# Replacements in a nanobody designed against very short patch repair endonuclease

The target is very short patch repair endonuclease from Gammaproteobacteria.

Target sequence: MDKESARSRNMKAIKNRDTKPEMQIRRALHAHGFRYRLSPPTIPGKPDLWLPAYHAAIFINGCFWHAHGCSLFRFPINNSEFWVPKLTGNATRDLQTYRTLYIKKIRTLVIWECALKGKHGISDILITTLIATWLKADQSCGFITCDGLTSGDTPDLKGMIGIIHTENQTNYLKS

Starting nanobody, numbered sequentially along the chain: EVQLVESGGGLVQAGGSLRLSCVASGITISNNALAWYRQPPGNERDWVATILEELTFYADSVKGRFTVSRDNAKNTLYLQMNSLEPEDTATYYCWDYLNKIWGQGTLVTVSS

Every structure and binding outcome here is a computed prediction, and none has been tested by experiment.

1. The starting nanobody is the first parent sequence. How does T50G/A59L, with both replacements in CDR2, affect it?

Prediction: Predicted binding is sharply reduced. In the parent, binder Thr50 rests against target Thr88 and binder Ala59 against target Glu81, both on one helix. The mutant cannot be placed reliably on the target. Glycine removes the side chain at one site while leucine may crowd the other, and either could be responsible. The parent sequence stays.

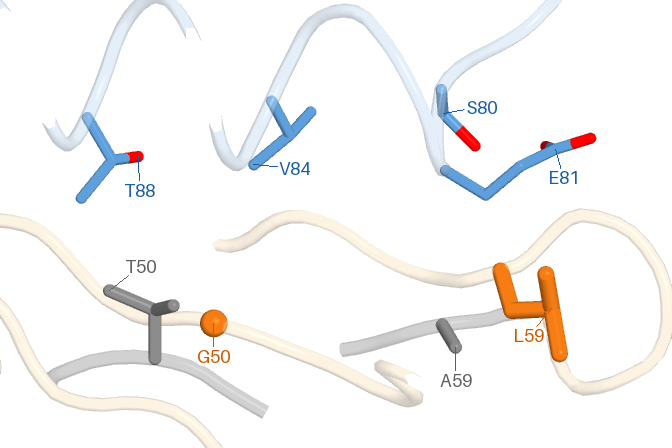
The T50G/A59L sites are shown near target Ser80, Glu81, Val84 and Thr88, with old side chains in gray, new ones in orange and target residues in blue. Here and below, any dashes link polar atoms that lie close in one sampled model; the text goes by what most predictions agree on, which may be fewer bonds.

2. What follows from F57Y, which adds a hydroxyl to an aromatic ring in CDR2?

Prediction: Predicted binding is essentially unchanged. Binder Phe57 lies against target Val84, Ile163 and Leu173. Tyrosine keeps Val84 but exchanges the others for target Phe75, and its hydroxyl finds no steady partner. One set of nonpolar contacts seems to stand in for another, and the replacement is not carried forward.

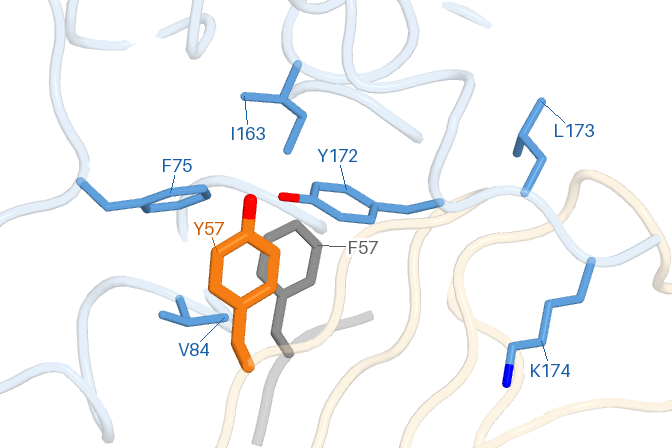
F57Y is shown with target Phe75, Val84, Ile163 and Leu173.

3. How does E54D/F57Y, which also shortens an acidic side chain in CDR2, compare with the parent?

Prediction: The pair is predicted to boost binding. Binder Tyr57 keeps the contact with target Val84, trades Ile163 and Leu173 for Ile164, and hydrogen-bonds to the backbone of that loop residue. The backbone of binder Asp60 also gains a hydrogen bond to target Glu81. Since F57Y alone makes no difference, E54D evidently contributes, yet neither Glu54 nor Asp54 holds a steady target contact. It may act indirectly, through the shape of CDR2. This mutant becomes the parent sequence.

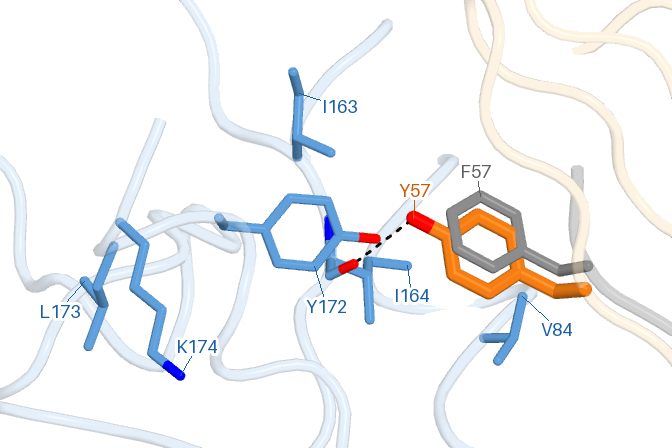
F57Y, from the E54D/F57Y mutant, is shown with target Val84, Ile163, Ile164 and Leu173.

4. With Asp54 in place, what does the reversion Y57F do?

Prediction: Predicted binding is reduced. Phenylalanine still meets target Val84 and picks up Leu173, but it leaves Ile164 and has no hydroxyl to bond with the backbone there. Binder Thr50 also loses target Thr88, and binder Leu55 loses target Ile163. A new hydrogen bond from binder Lys63 to the backbone of target Ser175 does not compensate. The previous gain therefore appears to need Asp54 and Tyr57 together, and the parent keeps both.

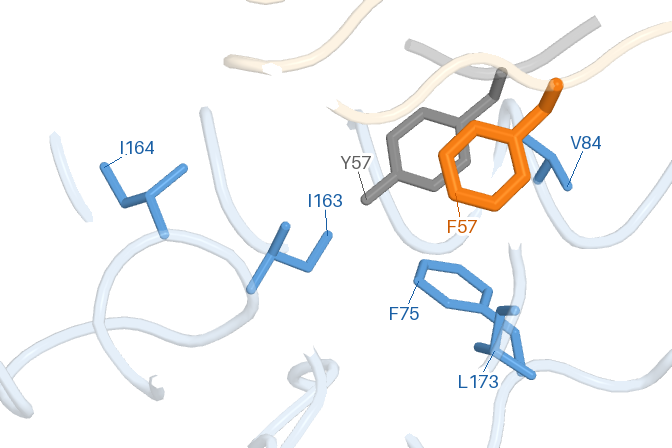
Y57F is shown with target Val84, Ile163, Ile164 and Leu173.

5. What is expected of Y57L/A59Y, which removes one CDR2 ring and adds another two positions along?

Prediction: The combination is predicted to be highly damaging. In the parent, binder Tyr57 bridges target Val84 and Ile164, and binder Ala59 sits against target Glu81. No dependable complex emerges for the mutant. Leucine cannot supply the tyrosine's hydrogen bond, and a large ring may not fit where alanine does, but the two effects cannot be separated. The parent sequence is retained.

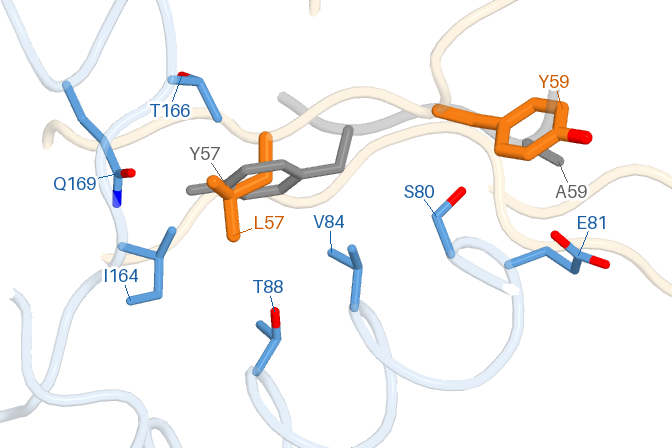
Y57L/A59Y is shown with target Glu81, Val84, Thr88 and Ile164.

6. How does the nanobody fare with Y57H/Y97A, replacing a tyrosine in CDR2 and another in CDR3?

Prediction: Binding is predicted to diminish greatly. Binder Tyr97 normally lies along the target helix, covering Pro85, Thr88, Gly89 and Thr92, a surface that alanine is too small to span. Histidine at 57 is shorter than tyrosine and may not reach the backbone of target Ile164. The mutant's position on the target is too uncertain to test either explanation, and neither replacement is kept.

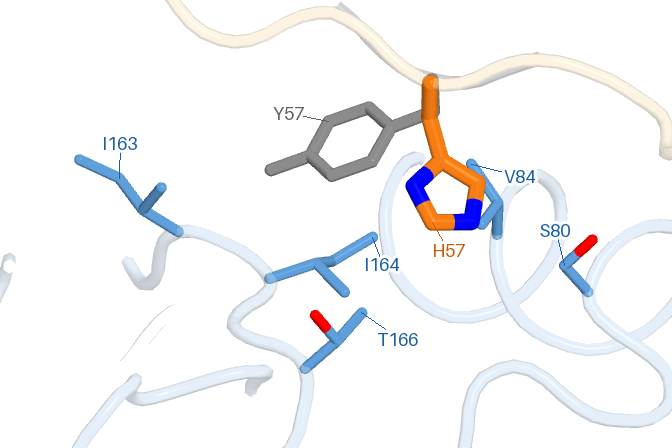
Y57H is shown with the mutant laid onto the parent's pose, near target Val84, Ile163 and Ile164.

7. What happens with Y57G/L98S, which puts small residues into CDR2 and CDR3?

Prediction: Predicted binding is strongly reduced. Glycine discards the ring that meets target Val84 and Ile164. Serine replaces binder Leu98, which leans on target Thr92 and Gln96 farther along the helix. No credible binding arrangement is found, plausibly because nonpolar surface is removed at two separate parts of the interface. The parent sequence stands.

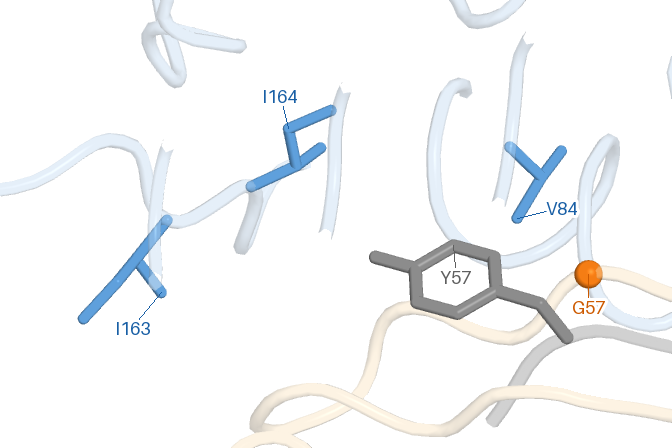
Y57G is shown with target Val84, Ile163 and Ile164.

8. What is the effect of L55I in CDR2 together with Y97D in CDR3?

Prediction: This mutant is predicted to bind far less well. Binder Leu55 contacts target Ile163 in the parent, and isoleucine keeps that nonpolar character with different branching. Aspartate is the more drastic change, putting a short, charged group where a ring covers the uncharged target residues Pro85, Thr88, Gly89 and Thr92. That makes Y97D the likelier cause, although the mutant gives no trustworthy complex and L55I is not tested alone. Both are dropped.

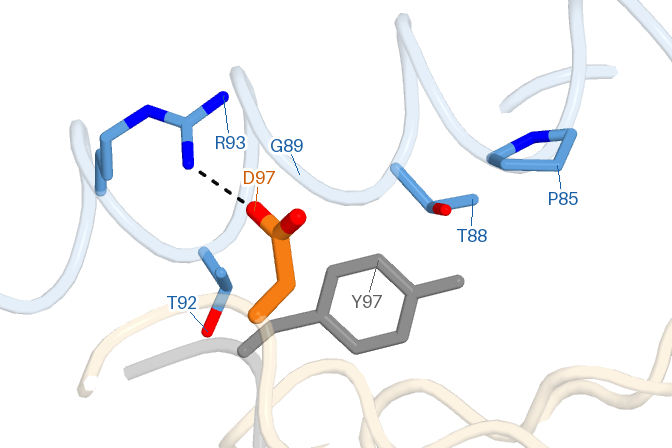
Y97D is shown with target Pro85, Thr88, Gly89 and Thr92.

9. How does E53L, an exchange of charge for hydrocarbon in CDR2, alter the outcome?

Prediction: Predicted binding is improved. Binder Glu53 only grazes target Lys158 and Ile163, whereas leucine settles against Leu95, Lys158 and Ile161. This largely nonpolar patch probably suits leucine better than a carboxylate. Binder Leu52 also reaches target Ile161, and binder Asp54 forms a salt bridge with target Lys158. The gain comes despite losing the hydrogen bond from binder Asp60 to target Glu81 and the contact of binder Tyr97 with target Gly89. The parent sequence now carries E53L/E54D/F57Y.

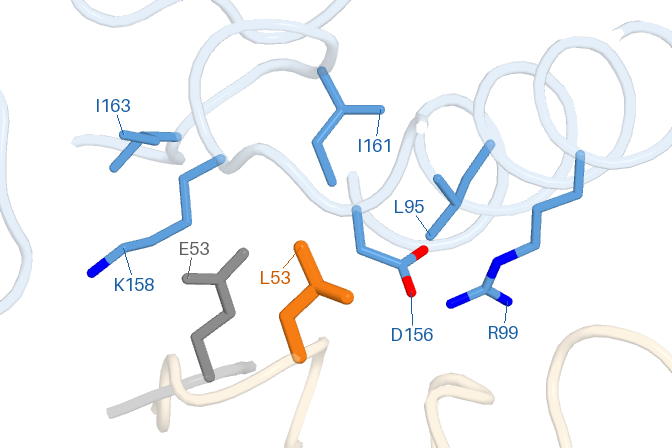
E53L is shown with target Leu95, Lys158, Ile161 and Ile163.

10. What results from N32I in CDR1 combined with A59G in CDR2?

Prediction: A large loss of binding is predicted. In the parent, binder Asn32 has only a marginal contact with target Arg99, as does binder Ala59 with target Glu81. The mutant cannot be positioned with any certainty, and such light contacts do not explain why. Glycine might loosen the strand that carries Tyr57, but this mutant alone cannot assign the cause. The parent is unchanged.

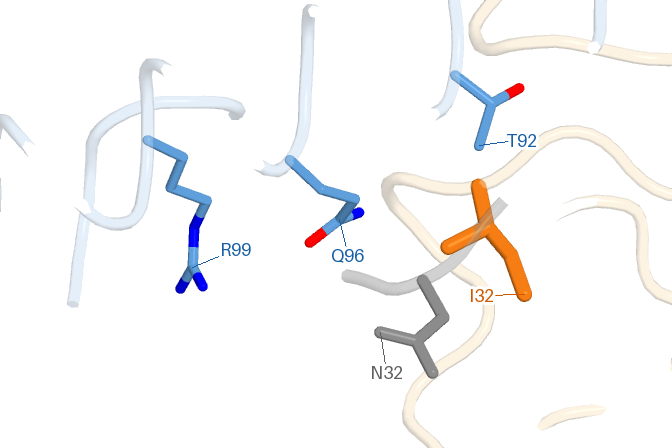
N32I, from the N32I/A59G mutant, is shown with target Thr92, Gln96 and Arg99.

11. What about N32I/N99T, where the second replacement lies in CDR3?

Prediction: This pairing is predicted to be advantageous. Where binder Asn32 merely brushes target Arg99, isoleucine fits against Thr92, Leu95 and Gln96, extending nonpolar coverage of the helix. Binder position 99 has no steady target contact before or after. Binder Leu52 moves from target Ile161 to Thr88, binder Leu53 lets go of target Lys158, and the backbone hydrogen bond from binder Asp60 to target Glu81 returns. The contacts point to Ile32, although a contribution from Thr99 cannot be excluded. They also make A59G the likelier problem in the preceding mutant. Both replacements join the parent sequence.

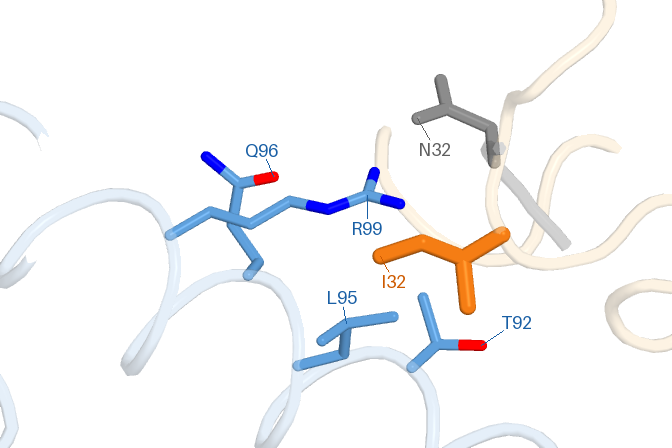
N32I, from the N32I/N99T mutant, is shown with target Thr92, Leu95, Gln96 and Arg99.

12. How does L52E/Y97R, which brings opposite charges into CDR2 and CDR3, compare?

Prediction: Predicted binding falls steeply. In the parent, binder Leu52 and Tyr97 both touch target Thr88, and the tyrosine also covers Pro85, Gly89 and Thr92. The mutant has no reliably modelled complex. Burying charged groups against this uncharged face is probably costly, though the share of each replacement is unknown. Neither is adopted.

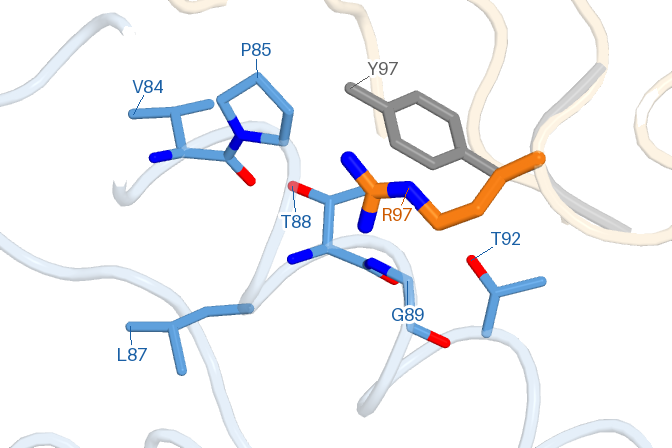
Y97R is shown with the mutant laid onto the parent's pose, near target Pro85, Thr88, Gly89 and Thr92.

13. What does L98Q, a polar replacement of similar size in CDR3, do?

Prediction: It is predicted to diminish binding. Binder Leu98 contacts target Thr92 and Gln96, while glutamine keeps only Gln96 and gains no hydrogen bond. A branched nonpolar side chain appears to fit this turn of the helix better, even though the target residues have polar groups. The parent keeps Leu98.

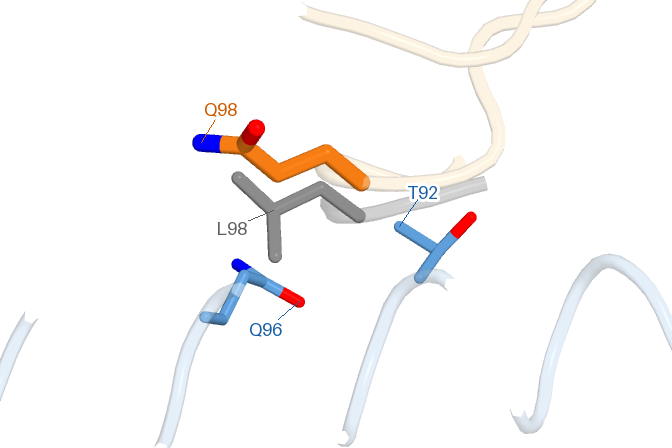
L98Q is shown with target Thr92 and Gln96.

14. How does the design respond to I32H in CDR1 with Y58T in CDR2?

Prediction: Predicted binding is greatly reduced. Binder Ile32 sits against target Thr92, Leu95 and Gln96, but histidine makes no lasting contact. Binder position 58 only skims target Ser80 as either residue. The nanobody shifts, so that its Tyr57 loses both the contact and the hydrogen bond with target Ile164 and meets Phe75 instead. Binder Leu53 takes up target Ile164, and the bond from binder Asp60 to target Glu81 disappears. Losing the isoleucine may release the nanobody from its position, although Y58T could also disturb CDR2. The parent sequence stays.

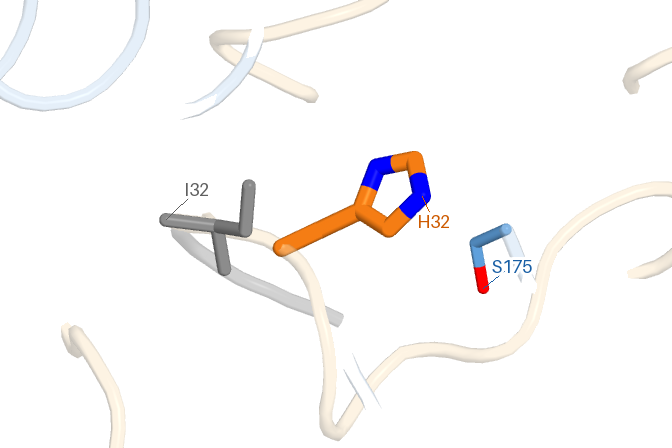
I32H is shown with the parent nanobody laid onto the mutant's pose, along with target Ser175.

15. What is the outcome of Y57K, which puts a flexible, positively charged side chain in CDR2?

Prediction: The replacement is predicted to be severely damaging. In this parent, binder Tyr57 contacts target Val84, Ile164 and Gln169 and hydrogen-bonds to the Ile164 backbone. Lysine retains only Val84. The nanobody shifts, and its Ile32 loses target Thr92, Leu95 and Gln96. Since a single replacement disrupts distant contacts, Tyr57 seems to help orient the whole binder. The mutant is set aside.

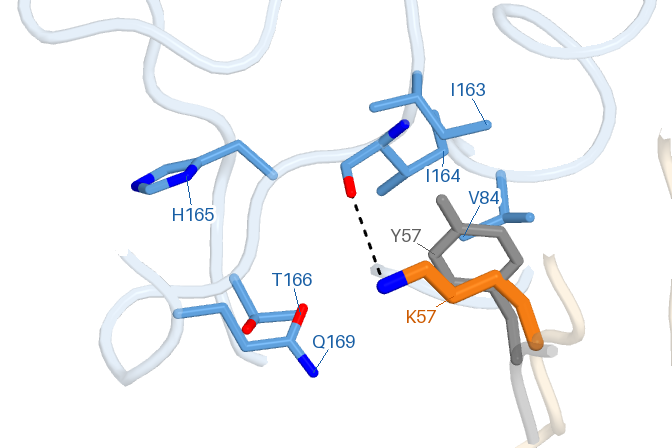
Y57K is shown with target Val84, Ile163, Ile164 and Gln169.

The best design overall is the mutant from question 11, which carries N32I/E53L/E54D/F57Y/N99T. Its predicted binding is greatly improved over the start, and its interface is modelled with moderate confidence.

Final sequence: EVQLVESGGGLVQAGGSLRLSCVASGITISNIALAWYRQPPGNERDWVATILLDLTYYADSVKGRFTVSRDNAKNTLYLQMNSLEPEDTATYYCWDYLTKIWGQGTLVTVSS

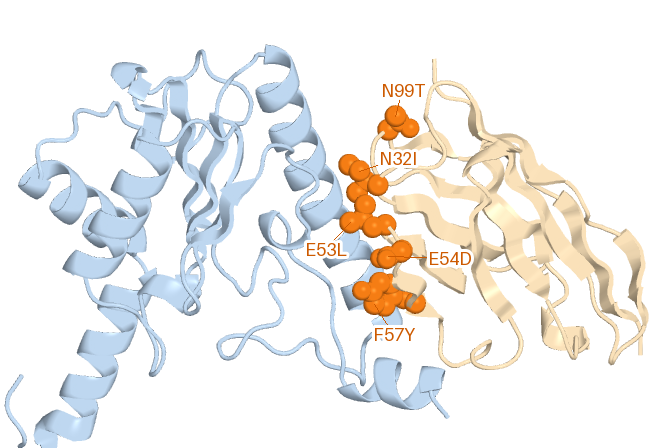
The final complex is shown with the target in pale blue, the nanobody in pale orange and the side chains that differ from the start as orange spheres.

For this target, the predictions favor uncharged, mostly nonpolar coverage of the helix from Glu81 to Gln96. Binder Trp47 meets target Glu81, Val84 and Pro85, binder Thr50 and Leu52 meet target Thr88, and binder Tyr97 spans the face from Pro85 to Thr92. Branched nonpolar side chains at binder positions 32 and 98 suit the region around target Thr92 and Gln96.

They also favor a hold on the neighboring target loop. Binder Leu55 meets target Ile163, while binder Tyr57, paired with Asp54, offers a ring for target Val84 and Ile164 and a hydroxyl for the Ile164 backbone. Leucine is preferred to glutamate at binder position 53, although its contacts vary between models. The backbones of binder Thr56 and Asp60 add hydrogen bonds to target Gln169 and Glu81 respectively, though the latter brings like charges close together.

The clearest replacements to avoid are lysine at binder position 57, phenylalanine there once Asp54 is present, and glutamine at 98. The predictions also disfavor replacing Ala59 or Tyr97, removing the Thr50 side chain, or placing a charge at 52 or histidine at 32, but that evidence comes only from mutants with paired replacements.